# Shaping a nanobody interface, edit by edit

The target is a reverse transcriptase zinc-binding domain-containing protein from Brachypodium distachyon.

Target sequence, possibly a single domain: MFRRRQYTINSSWDCVLCPDGKEETLDHLFFDCLFSRHCWTSLGIAWDMNLPLFDRLRQVSTSWRGGLFWETFILAAWSLWQTRNAKIFENKAPALGHWKARLKTDLALLAFRSQKEEFKSKLAIILAAL

Starting nanobody, numbered sequentially rather than by an antibody scheme: EVQLQASGGGFVQPGGSLRLSCAASGATLDNYRSGWFRQAPGKEREFVSAIDGGFRETHYYADSVKGRFTISRDNSKNTVYLQMNSLRAEDTATYYCAWGYLFSPPGSFDYWGQGTQVTVSS

All structures and binding outcomes here are computed predictions, not measurements.

## CDR3 and the target's tryptophans

Binder F103 rests against target W78 and W81, and binder P106 against target W13 and E24. Do F103Q and P106D make a weaker or stronger partner than the starting design, our first reference?

Result: Weaker, by prediction. No reliable pose emerges, but trading two rings for polar side chains plausibly costs packing.

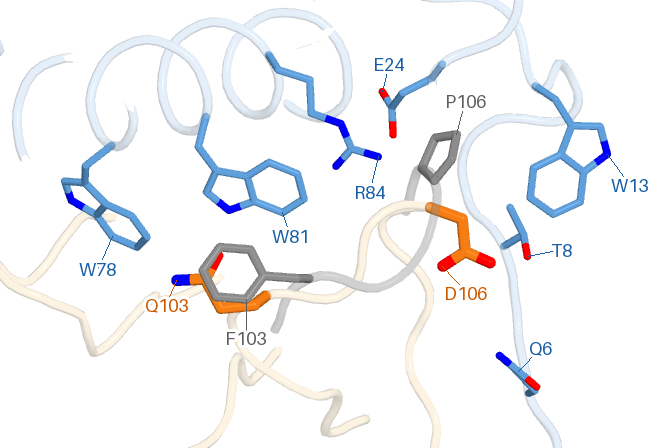
F103Q and P106D, old side chains gray and new orange, with target residues including W13, E24, W78 and W81 in blue. Only one of the repeated predictions is pictured each time, with dashes for its possible hydrogen bonds; the discussion ignores those that don't recur across predictions.

P106G removes that same proline, while G107P replaces a glycine that only grazes target residues such as T8 and R84. Is it true that this variant binds more poorly?

Result: No, it is predicted to bind far more strongly, and becomes the reference. The G106 backbone hydrogen-bonds to target E24 and R84, and P107 lies against target T8 and W13. Moving the proline may position the backbone for these bonds while keeping a ring beside the tryptophan.

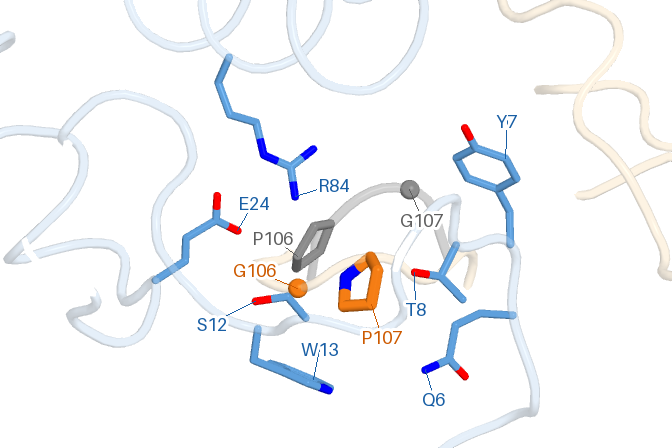
P106G and G107P with target T8, W13, E24 and R84.

P107D replaces the proline on target T8 and W13, and S108Q a serine that skims target Q6 and Y7. Better, worse or a tie?

Result: Worse, in the prediction. D107 makes a salt bridge to target R84 and a backbone hydrogen bond to target Y7, yet these may not repay the lost proline packing. Q108 makes little contact.

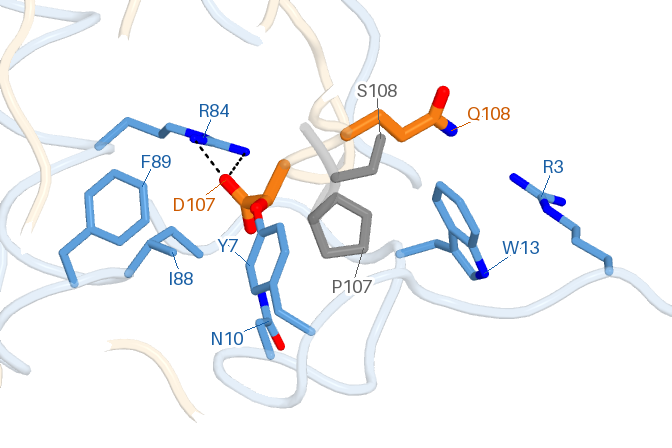
P107D and S108Q with target Y7, W13 and R84.

F103R replaces a ring now nestled among target F30, W78 and W81, and S108T changes the lightly engaged serine. Would binding be weaker or stronger?

Result: Far weaker, the prediction says, with no dependable pose. Putting a charge into an aromatic patch is a likely cause, though neither edit is tested alone.

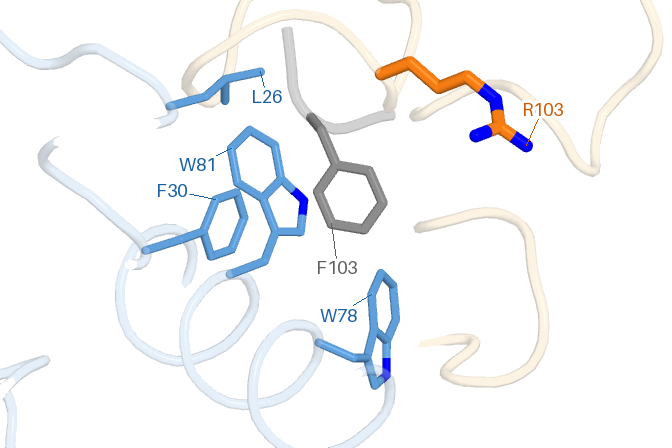
F103R laid onto the reference pose, with target L26, F30, W78 and W81.

Binder P107 meets target T8 and W13, and binder F109 leans on target F89. Do P107L and F109H make a weaker or stronger partner?

Result: Far weaker, as modelled, and the pose is uncertain. Leucine loosens the backbone and histidine is more polar than phenylalanine, so either could be responsible.

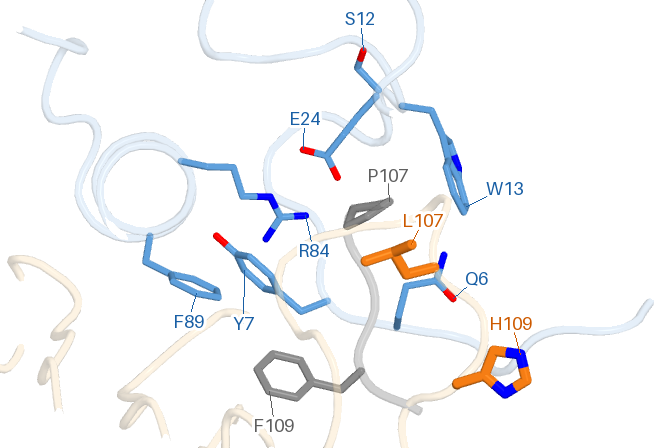
P107L and F109H laid onto the reference pose, with target Y7, W13 and F89.

## CDR2 and CDR3 along the target's helices

R56F replaces an arginine salt-bridged to target D106, F103I the ring in the aromatic patch, and S108L the serine near target Q6 and Y7. Does this variant bind more poorly than the reference?

Result: Yes, predicted binding is far poorer. F56 contacts target D106 and L109, I103 stays in the patch, and L108 reaches target I88 and F89. However, the salt bridge is gone, and binder F55 loses target D106 and L109. The added hydrophobic surface apparently cannot compensate.

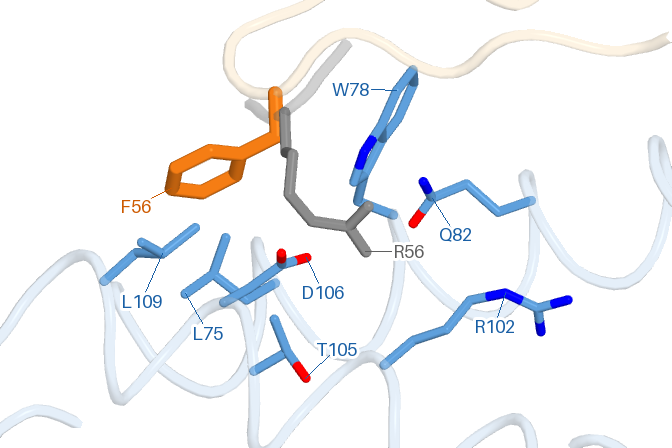
R56F with target W78, D106 and L109.

Binder G54 brushes target W78, and binder T58 hydrogen-bonds to target Q82. How would you tag G54N with T58E: better, worse or tie?

Result: Far worse, by prediction. No pose is trustworthy, but the larger side chains might crowd CDR2 or disrupt that bond.

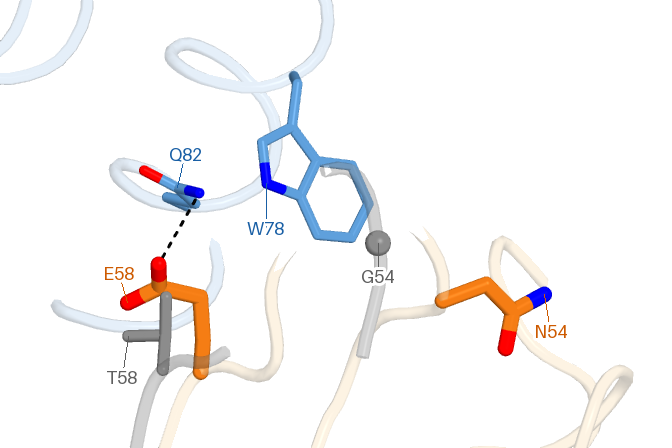
G54N and T58E with target W78 and Q82.

F103W enlarges the ring on target F30, W78 and W81, while D110W replaces a residue with no lasting contact. Would binding weaken or strengthen?

Result: It is expected to weaken. W103 keeps the same partners and W110 meets target Q6, but binder D52 loses its packing on target W78 and its hydrogen bond to target W81. The bigger ring may unsettle neighbouring contacts.

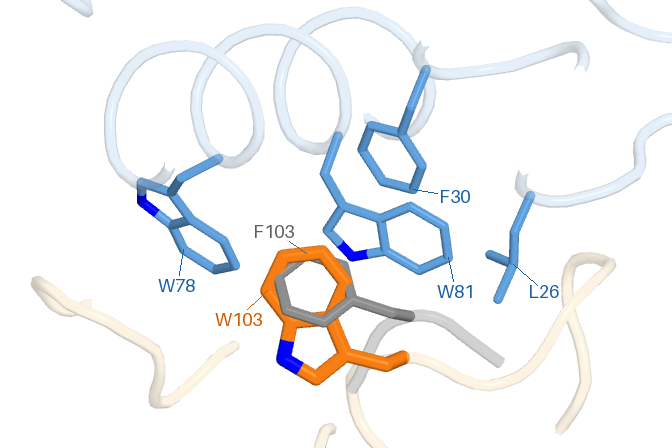
F103W with target L26, F30, W78 and W81.

Binder H59 only skims target E90, as binder S108 does target Q6 and Y7. Do H59Y and S108P give a weaker or stronger partner?

Result: Stronger, as computed, and both edits join the reference. Y59 remains marginal, while P108 settles against target W13 and F89. That packing and a stiffer loop make proline the likelier contributor, though its effect is not isolated.

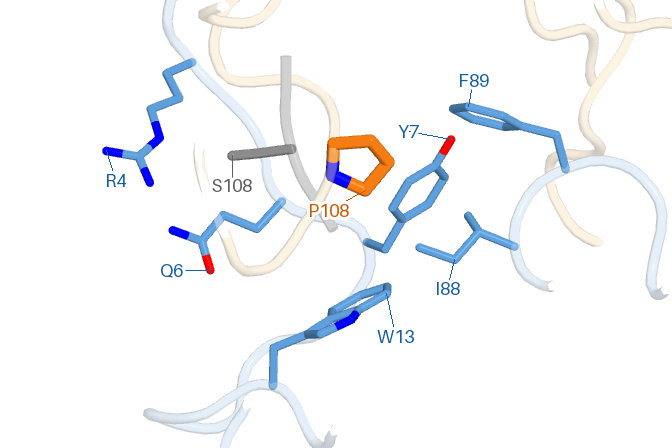
S108P with target Y7, W13 and F89.

D52S shortens a residue hydrogen-bonded to target W81 and N85, and F103K replaces the ring on target W78 and W81. Is it true that binding suffers?

Result: Yes, it is predicted to suffer greatly, and no convincing pose is found. Serine may fall short of the bonding partners, and charged lysine probably suits the patch poorly.

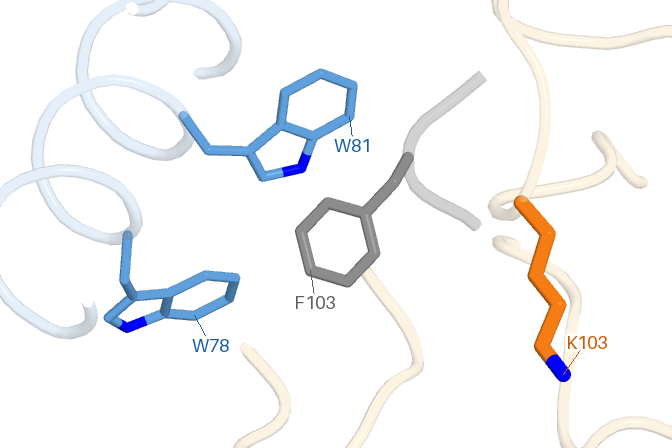
F103K laid onto the reference pose, with target W78 and W81.

## The rim and the surface around target F89

Binder F109 touches target F89, while binder Y111 has no consistent partner. Is F109M with Y111E better, worse or a tie?

Result: Worse, as modelled. M109 still reaches target F89 and E111 stays unengaged, but the pose shifts. The framework loses F37's contact with target Y7 and K66's salt bridge to target E90, which may explain the decline.

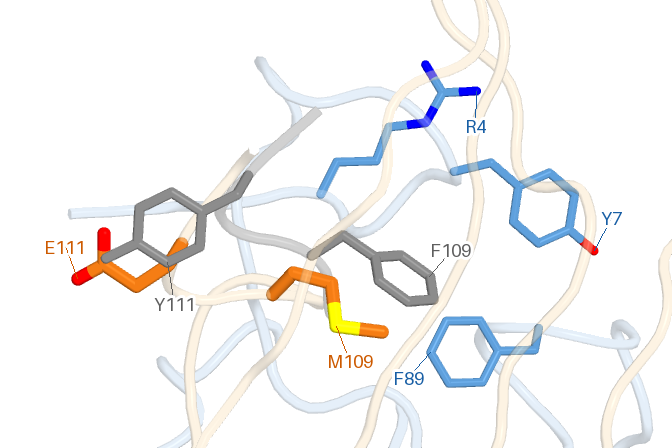
F109M and Y111E with target R4, Y7 and F89.

Binder G53 grazes target W78, and binder L102 holds no steady contact. Would G53V with L102I bind more weakly or more strongly?

Result: More strongly, by prediction, making this the reference. Neither position gains a contact. Binder Y60 now meets target A86, but the contacts do not clearly explain the gain.

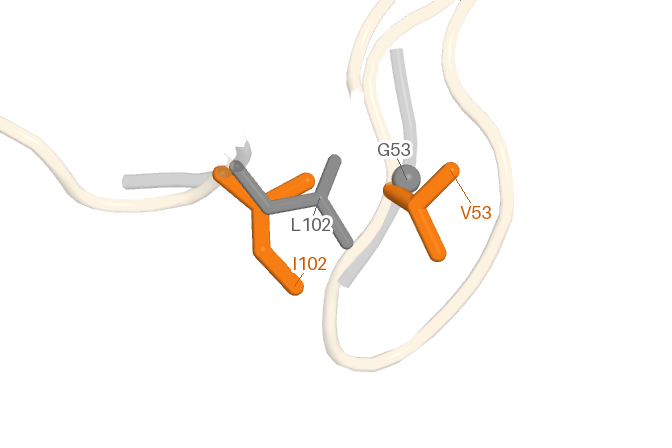
G53V and L102I, with no target residue close enough to draw.

N31T changes a CDR1 residue with no regular partner, and S104R a serine that brushes target W81 and R84. Is this a weaker or stronger partner?

Result: Apparently neither. Predicted binding is about equal, so the reference stays. Both new side chains remain as loosely engaged as the old ones.

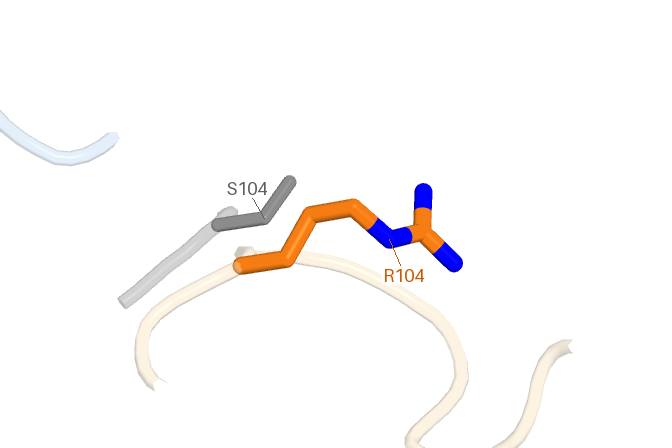
S104R, with no target residue near enough to show.

N31T now comes with R33I and Y101F. Binder R33 sits near the like-charged target R84, while binder N31 and Y101 lack stable contacts. Does this variant bind more poorly?

Result: No, it is predicted to bind more strongly, and all three edits carry forward. I33 rests on target F89, F101 grazes target W81, and T31 stays unengaged. Exchanging charge repulsion for hydrophobic contact is a plausible reason, though the edits act together.

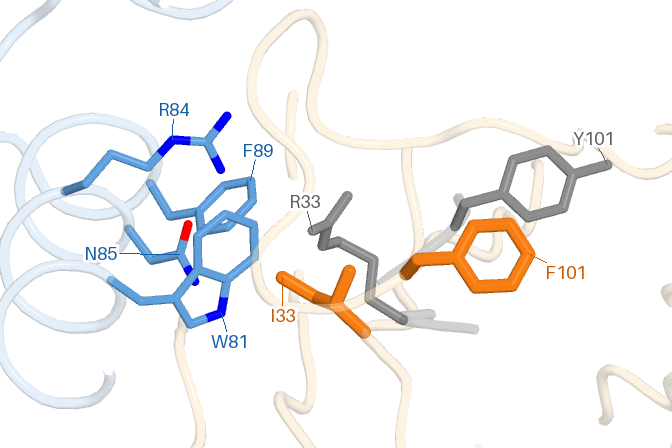
R33I and Y101F with target W81, R84, N85 and F89.

## Around target W78 and W81

Binder D52 lies against target W78 and hydrogen-bonds to target W81 and N85. Binder F103 now contacts target F30, I74, A77, W78 and W81. Is D52F with F103V better, worse or a tie?

Result: Far worse, as computed. F52 touches both tryptophans but cannot make the hydrogen bonds, and V103 retains only target F30 and W81. Both losses probably matter.

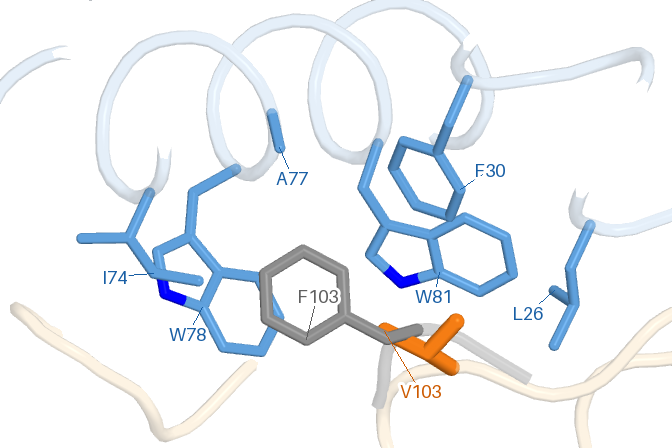
F103V with target F30, I74, A77, W78 and W81.

D52G removes that same hydrogen-bonding side chain, and I102V trims a residue now resting on target W78 and W81. Would binding be weaker or stronger?

Result: Weaker, the prediction suggests. G52 has no lasting contact, V102 keeps only target W81, and binder F103 loses target I74 and A77. The smaller residues seem to loosen the fit.

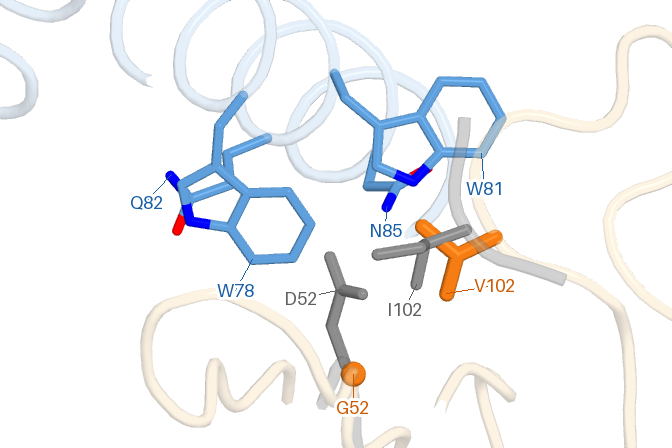
D52G and I102V with target W78, W81, Q82 and N85.

## What this target wants from a binder

The best design carries N31T, R33I, G53V, H59Y, Y101F, L102I, P106G, G107P and S108P. It is predicted to bind far better than the start, with a confidently modelled interface.

Final sequence: EVQLQASGGGFVQPGGSLRLSCAASGATLDTYISGWFRQAPGKEREFVSAIDVGFRETYYYADSVKGRFTISRDNSKNTVYLQMNSLRAEDTATYYCAWGFIFSPGPPFDYWGQGTQVTVSS

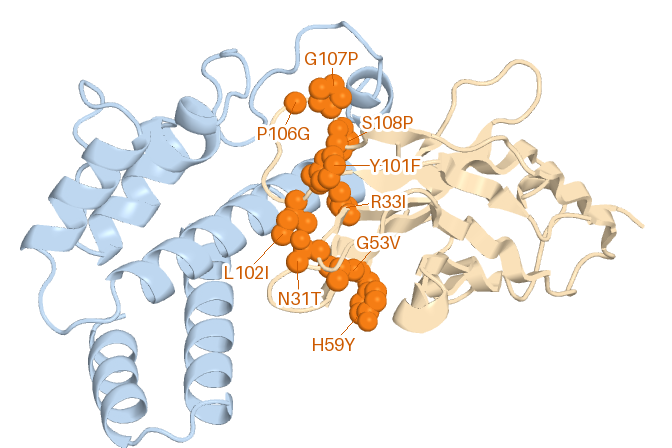
The final complex, target pale blue and binder pale orange, with side chains that differ from the start as orange spheres.

In CDR3, the predictions favor phenylalanine at 103 in the hydrophobic patch around target W78 and W81, with I102 alongside. They favor glycine at 106, whose backbone bonds to target E24 and R84, followed by prolines at 107 and 108 against target W13. Target F89 suits nonpolar and aromatic neighbours, including binder I33, F47, Y60 and F109.

In CDR2, they favor keeping the polar pairings: D52 with target W81 and N85, R56 with target D106, and T58 with target Q82. Binder F55 supplies a ring against target L75, L109 and L110.

The predictions argue against polar, charged, smaller or larger replacements for binder F103, against giving up P107 or CDR2's polar bonds, and possibly against a positive charge at binder position 33. Because every variant combines edits, each of these preferences remains an inference.